The target was ribonuclease VapC from an Alphaproteobacteria bacterium.

Target sequence: MLRACARFRLRHVEGPHGYGRCGRLGSQPSQGAPFLLIDSDVVIGFLRGRAPAREAISKQHPVRISTVTYMEVAQGVRNRQELQLFRWTVRTYGWRILPLTEEIGSRAISYVEEYALSHGMRMGDALVAASAVVSGLGLLTGNVRHYRFLPGLALERYDPAGRSV

Starting minibinder: DRIRREAERLRRLAARGSSDPELLRIVRTAVENFIFFQAHRRGRSSSGEDRELRRRLAEFVAEQFGVDPEEFQRALDQLQ

Backbone model:
Amino acid sequence: MLRACARFRLRHVEGPHGYGRCGRLGSQPSQGAPFLLIDSDVVIGFLRGRAPAREAISKQHPVRISTVTYMEVAQGVRNRQELQLFRWTVRTYGWRILPLTEEIGSRAISYVEEYALSHGMRMGDALVAASAVVSGLGLLTGNVRHYRFLPGLALERYDPAGRSV
Amino acid sequence: DRIRREAERLRRLAARGSSDPELLRIVRTAVENFIFFQAHRRGRSSSGEDRELRRRLAEFVAEQFGVDPEEFQRALDQLQ
Repeated sequence: MLRACARFRLRHVEGPHGYGRCGRLGSQPSQGAPFLLIDSDVVIGFLRGRAPAREAISKQHPVRISTVTYMEVAQGVRNRQELQLFRWTVRTYGWRILPLTEEIGSRAISYVEEYALSHGMRMGDALVAASAVVSGLGLLTGNVRHYRFLPGLALERYDPAGRSV
Repeated sequence: DRIRREAERLRRLAARGSSDPELLRIVRTAVENFIFFQAHRRGRSSSGEDRELRRRLAEFVAEQFGVDPEEFQRALDQLQ
């Protein structure tokens, strides 16, 4: 019932199908920022007030991080106060933490079997990459070399110094 | 630049409650990130949503420093 009004009047504007360009949702950002999973180095930069991290994070609505990223940030904070800022930030701005599902676990196992010996892929990186791929997201990271060899993972480079590369 | 100056003003207000340098750094970062994020969401949030976010920030800062959250809220409301 409600489906009809929401998605779907817009899609009829031009033609028989091509549901109105509310279907430009995910594709509209194809000329702008993609939908990205945010890696821990970006989040830590944000907690420490780094302008490039602020800018990158401000482009995501909502911000999405994996469960692995949450744990990596919590491990990487300097003290309890920084941990409290992180927890407050996640809650207050409605950041989404993607759970580790059975499918993500399966994909990460395949990544480790395929790439640990050949490329030194580590468990945490495999889980982050699997989270991005299974969820249909790109990955924003400064550690592009950790992921560049993976097929089907869209990468966006984060430069903590703010220099475009 | 304006963000940095406003965050520093609010940090000094919070410093009335504590001189701990790490707590003060945390407040400065929280305020700077909030101001930056709010500026980049202008027109995409209602004034009620903005007021609620300012209230949450004031409560966080007051909790860390033991200052009156309503006093800090009023200082935040004077930002633009």

All structures and outcomes here were computed predictions, with nothing measured in a lab.

## Step 1: positions 8 and 64

Changing the binder's glutamate 8 to aspartate and glutamine 64 to methionine was predicted to be beneficial. Position 8, in the first helix, made no steady target contact either way. Gln64, in the third helix, had made none either, but Met64 packed against the target's Gln81 and Gln84. That flexible, nonpolar side chain was the likelier cause, though it was not tested alone. This became the working design.

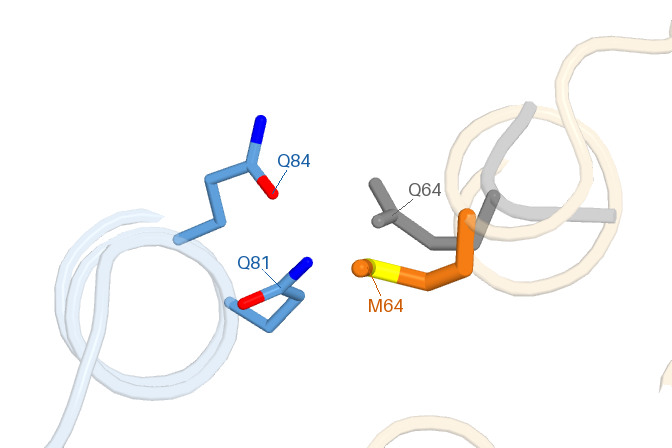
Glutamine 64 to methionine near the target's Gln81 and Gln84, with the old side chain gray, the new one orange and target residues blue. Dashes in these pictures mark polar contacts in a single prediction; the text counts only contacts that most of the models share.

## Step 2: positions 22 and 60

With glutamate 22 to aspartate and phenylalanine 60 to leucine, one would expect much weaker binding than the working design's. Glu22, in the second helix, had hydrogen-bonded to the target's Asn79, which the shorter aspartate hardly reached. Phe60, in the third, had spanned the target's Gln84, Leu85 and Trp88, while leucine kept only Trp88. The binder's Arg25 also lost its salt bridge to the target's Glu82. Both substitutions were dropped.

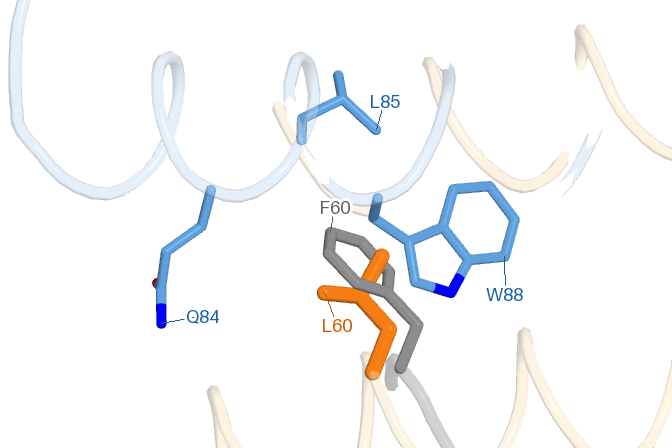
Phenylalanine 60 to leucine, with the target's Gln84, Leu85 and Trp88.

## Step 3: positions 22 and 30

With glutamate 22 to leucine and alanine 30 to leucine, the modelled complex seemed far more loosely bound. Leu22 rested against the target's Asn79 but could not hydrogen-bond to it. Leu30 pressed on the target's Leu85 and Trp88, which alanine had only grazed, while the binder's Thr29 lost Leu85 and its Arg25 lost the salt bridge. The extra bulk may have shifted the helix. Neither was kept.

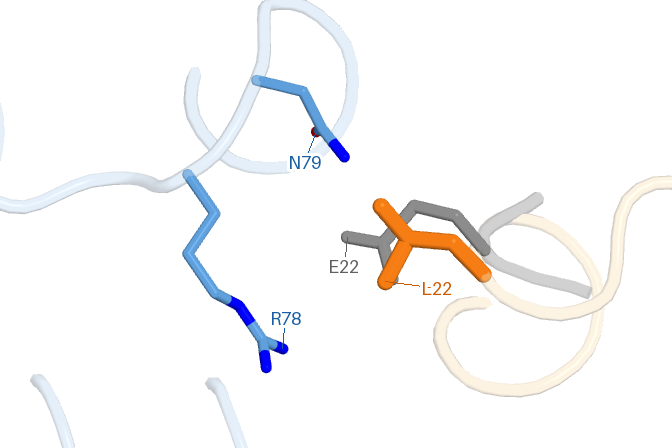
Glutamate 22 to leucine, with the target's Arg78 and Asn79.

## Step 4: positions 37 and 40

With the binder carrying phenylalanine 37 to leucine and histidine 40 to glutamate, its predicted affinity held about steady. Leu37, late in the second helix, covered the same target residues as the ring had: Phe46, Ser58 and Tyr93. This suggested that the patch did not require an aromatic partner. Glu40 sat more closely against the target's Ser58 than histidine had. The working design stayed unchanged.

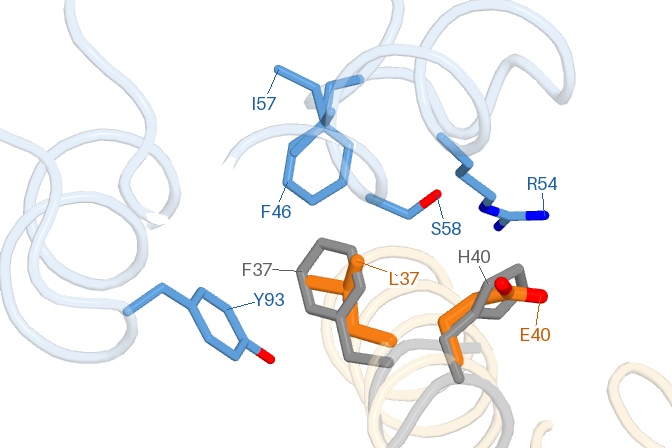
Phenylalanine 37 to leucine and histidine 40 to glutamate, with the target's Phe46, Arg54, Ile57, Ser58 and Tyr93.

## Step 5: positions 32 and 33

For glutamate 32 to isoleucine with asparagine 33 to leucine, affinity was estimated to be far below the working design's. No reliable bound arrangement emerged. In the middle of the second helix, Glu32 had formed a salt bridge with the target's Arg54, and Asn33 had hydrogen-bonded to that arginine while lying against the target's Phe46. Hydrocarbon side chains could supply neither polar interaction, a plausible explanation. The pair was discarded.

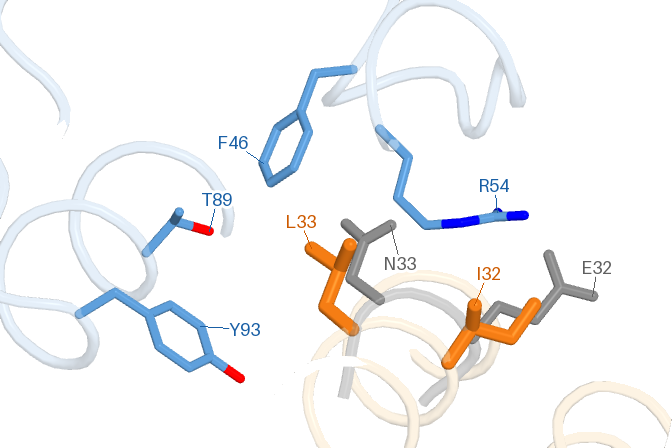
Asparagine 33 to leucine and glutamate 32 to isoleucine, with the target's Phe46, Arg54, Thr89 and Tyr93.

## Step 6: positions 34 and 60

With phenylalanine 34 to leucine and phenylalanine 60 to methionine, the binder plausibly bound worse, according to the prediction. Position 34 only brushed the target's Tyr93 either way. Met60 kept the target's Leu85 and Trp88 but lost Gln84, and the binder's Thr29 again left Leu85. As in step 2, a broad ring appeared to cover this surface better than an aliphatic chain, though Phe34 might also have supported the fold. Both phenylalanines stayed.

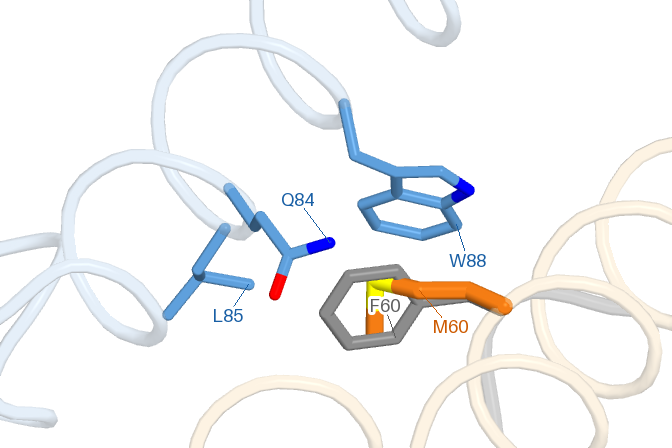
Phenylalanine 60 to methionine, with the target's Gln84, Leu85 and Trp88.

## Step 7: positions 29 and 53

Threonine 29 to lysine with leucine 53 to asparagine was computed to be highly detrimental. The variant could not be placed on the target with confidence. Thr29 had nestled against the target's Leu47 and Leu85, probably a poor site for a long, charged side chain. Leu53 had scarcely met the target's Thr92, but a polar replacement could have unsettled the binder's third helix. Neither went forward.

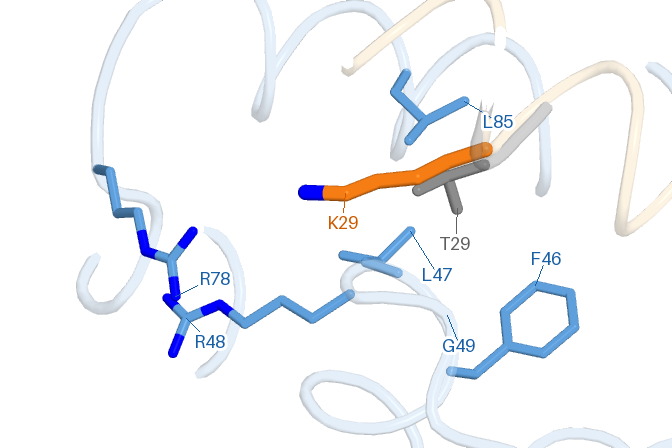
Threonine 29 to lysine, with the target's Phe46, Leu47, Arg48, Gly49, Arg78 and Leu85.

## Step 8: positions 30 and 36

One would expect alanine 30 to leucine with phenylalanine 36 to isoleucine to weaken binding greatly. Phe36 had lain across the target's Arg54, Glu55 and Ser58, whereas isoleucine reached only Arg54. Leu30 again met the target's Leu85 and Trp88, and the binder's Thr29 again lost Leu85. Crowding at 30, reduced coverage at 36 or both could have been responsible. The pair was set aside.

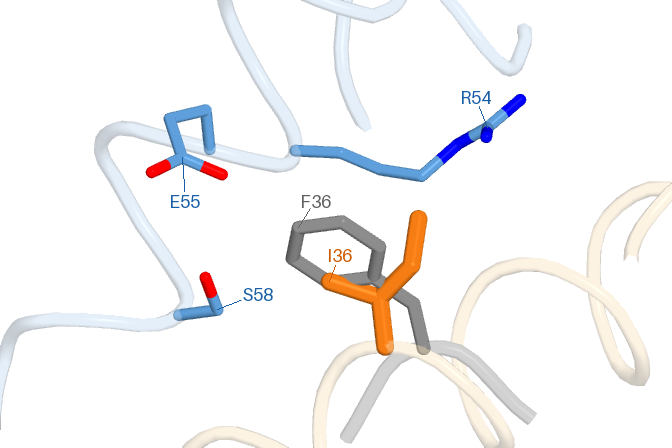
Phenylalanine 36 to isoleucine, with the target's Arg54, Glu55 and Ser58.

## Step 9: positions 25 and 37

With arginine 25 to isoleucine and phenylalanine 37 to alanine, the predicted complex seemed more loosely bound. Ile25 made no lasting target contact, giving up the salt bridge to the target's Glu82, although it also removed a positive charge from beside the target's Arg78. Ala37 kept the target's Tyr93 but lost Phe46 and Ser58, so it was apparently too small to do what leucine had done. Neither was adopted.

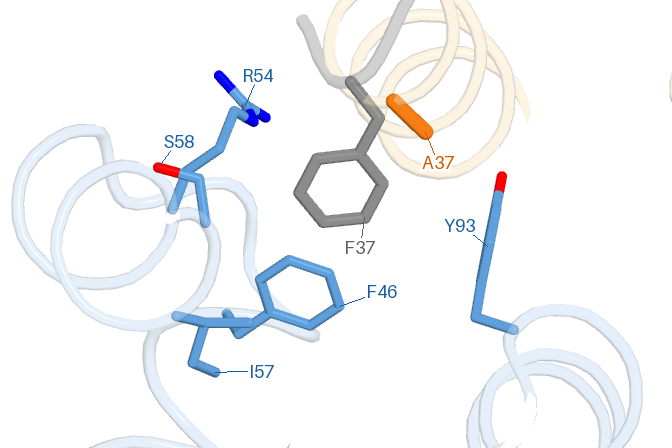
Phenylalanine 37 to alanine, with the target's Phe46, Arg54, Ile57, Ser58 and Tyr93.

## Step 10: positions 26 and 33

Once the binder carried isoleucine 26 to lysine and asparagine 33 to glutamate, its computed affinity fell sharply. No dependable complex was found. Ile26 had packed against the target's Gln81, Glu82 and Leu85, where lysine risked burying a charge. Glu33 might have paired with the target's Arg54, but it was longer than asparagine and would have brought a charge close to the target's Phe46. Both were rejected.

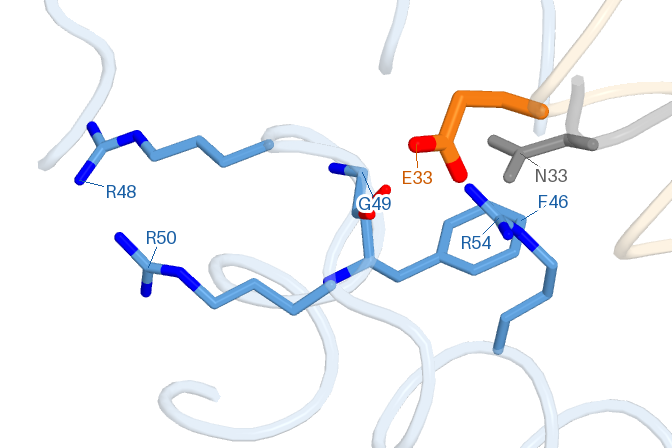
Asparagine 33 to glutamate, with the variant overlaid on the earlier design's pose beside the target's Phe46, Arg48, Gly49, Arg50 and Arg54.

## Step 11: positions 22 and 30

The affinity of the variant with glutamate 22 to glutamine and alanine 30 to lysine was estimated to be much lower than the working design's. Its position on the target was uncertain. Glutamine could in principle still hydrogen-bond to the target's Asn79, so the stronger suspect was lysine, large and charged beside the target's Leu85 and Trp88. The two effects were not separated, and neither substitution was kept.

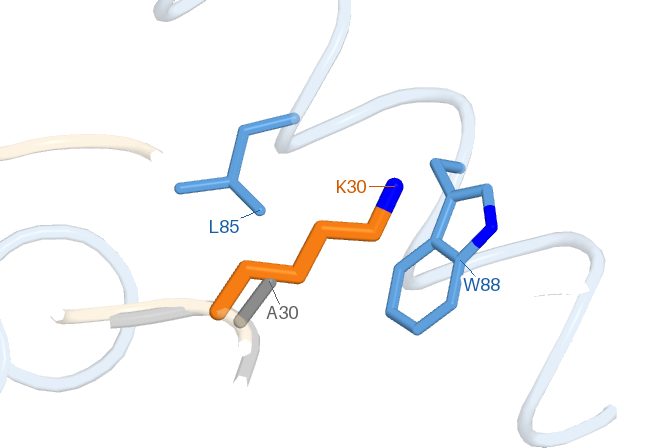
Alanine 30 to lysine, with the target's Leu85 and Trp88.

## Step 12: positions 23 and 33

With leucine 23 to phenylalanine and asparagine 33 to lysine, the prediction suggested far worse binding. Again there was no trustworthy bound structure. Leu23 had only skimmed the target's Gln81, while lysine at 33 would have replaced a hydrogen bond to the target's Arg54 with a like charge. Nonpolar, acidic and basic replacements for Asn33 had now all fared badly, though always alongside another substitution. The working design stood.

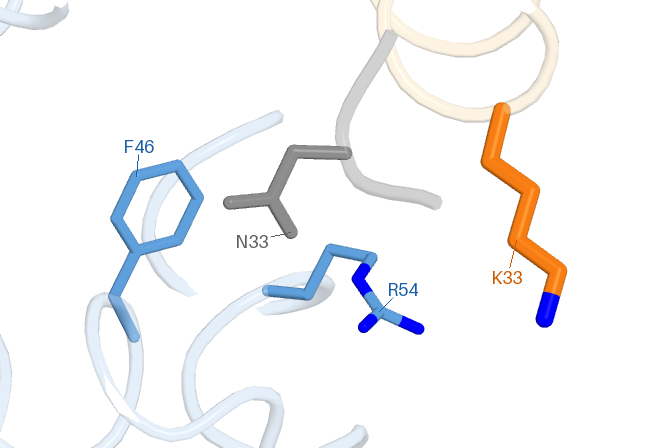
Asparagine 33 to lysine, with the variant overlaid on the earlier design's pose beside the target's Phe46 and Arg54.

## Step 13: positions 22 and 57

Glutamate 22 to valine with leucine 57 to valine was predicted to be strongly detrimental. Val22 touched the target's Gln81 and gave up the hydrogen bond to Asn79. Val57, in the third helix, still met the target's Trp88. Valine suits helices less well than either original residue, which may have added to the cost. Both were left behind.

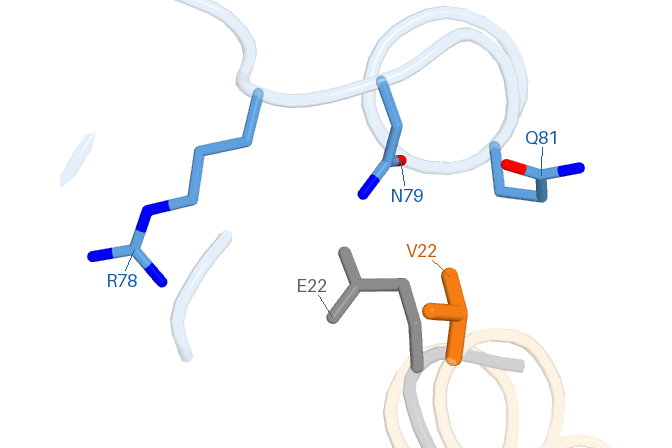
Glutamate 22 to valine, with the target's Arg78, Asn79 and Gln81.

## Step 14: positions 26 and 37

With isoleucine 26 to valine and phenylalanine 37 to leucine, one would expect tighter binding than the working design's. Val26 kept the target's Gln81 and Leu85 but released Glu82, and Leu37 retained Phe46, Ser58 and Tyr93. The binder's Thr29 now reached the target's Arg48, its Asn33 hydrogen-bonded to the backbone of the target's Phe46, and its His40 packed against the target's Ser58.

Slightly smaller side chains may have let the helix seat better. However, similar contacts had appeared in step 4 without a gain, so they did not fully explain the result. This became the working design.

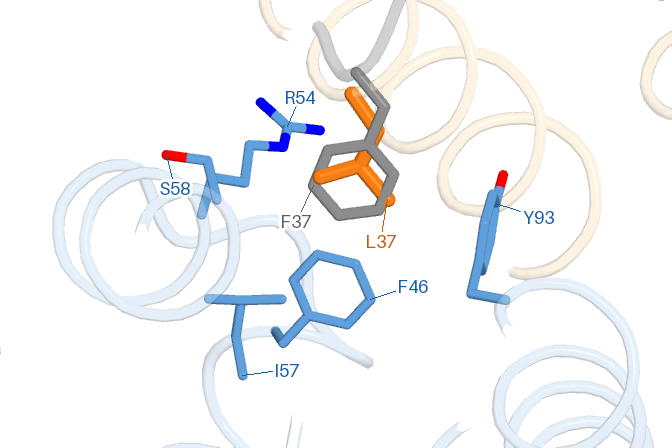
Phenylalanine 37 to leucine, with the target's Phe46, Arg54, Ile57, Ser58 and Tyr93.

## Step 15: positions 41 and 56

With arginine 41 to lysine and arginine 56 to serine, the modelled complex seemed about as tightly bound as before. Position 41 had no steady target contact in either form. Ser56 preserved the backbone hydrogen bond with the target's Trp88 and the packing against Thr92, and added hydrogen bonding to both. Those additions brought no evident benefit, and the arginines stayed.

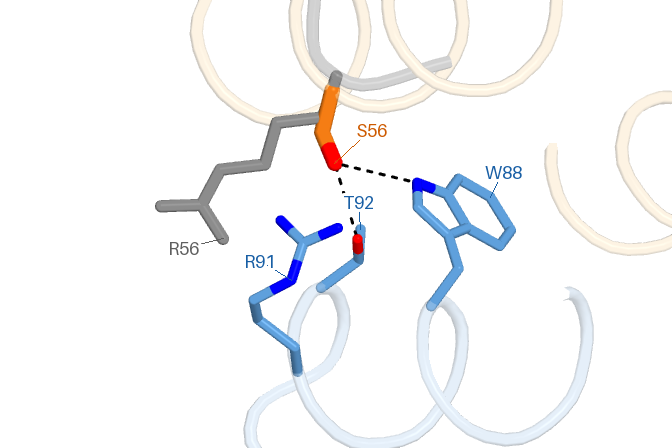
Arginine 56 to serine, with the target's Trp88, Arg91 and Thr92.

## Step 16: positions 26 and 44

When the binder carried valine 26 to alanine and arginine 44 to isoleucine, its predicted affinity fell. Ala26 kept the target's Gln81 but lost Leu85, and the binder's Arg25 lost its salt bridge. In the loop, Arg44 had only grazed the target's His61, and isoleucine made no steady contact. The likelier explanation was that alanine left the space beside the target's Leu85 underfilled. Neither was retained.

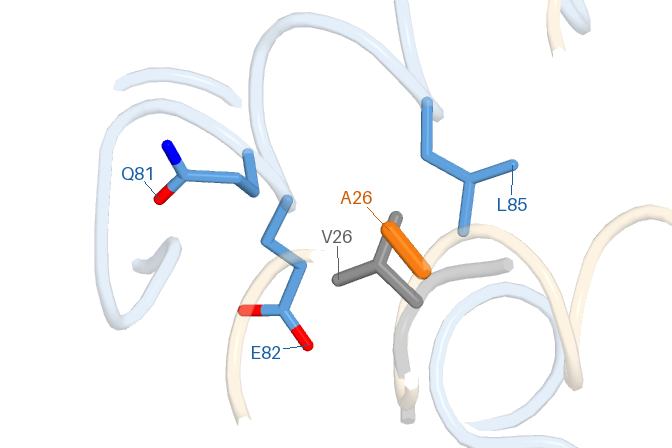
Valine 26 to alanine, with the target's Gln81, Glu82 and Leu85.

## The final design

The best design came from step 14 and carried glutamate 8 to aspartate, isoleucine 26 to valine, phenylalanine 37 to leucine and glutamine 64 to methionine. It had a confidently modelled interface and was predicted to bind far better than the start.

Final sequence: DRIRREADRLRRLAARGSSDPELLRVVRTAVENFIFLQAHRRGRSSSGEDRELRRRLAEFVAEMFGVDPEEFQRALDQLQ

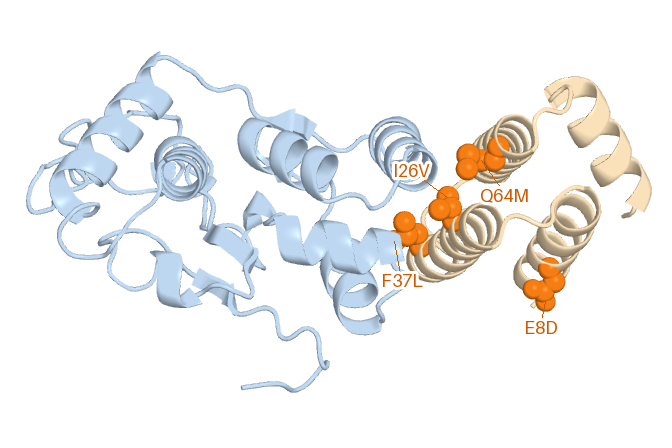
The whole final complex, with the target pale blue, the binder pale orange and side chains that differ from the start as orange spheres.

## What the predictions favored

Because substitutions came in pairs, each preference was an inference. On the binder's second helix, the predictions favored polar partners for the target's polar residues: Glu22 for Asn79, Arg25 for Glu82, and Glu32 and Asn33 for Arg54. Around the target's Leu85 they favored compact, uncharged side chains, namely the binder's Val26, Thr29 and Ala30. Farther along, binder position 36 suited a ring lying across the target's Arg54, Glu55 and Ser58, and position 37 suited leucine against its Phe46 and Tyr93.

On the third helix, they favored Leu57 and an aromatic Phe60 against the target's Trp88, with Met64 reaching its Gln81 and Gln84. Binder positions 40, 41 and 56 appeared more tolerant.

The predictions argued against lysine at binder positions 26, 29, 30 or 33, added bulk at 30, alanine at 26 or 37, and replacing Glu22, Asn33, Phe36 or Phe60.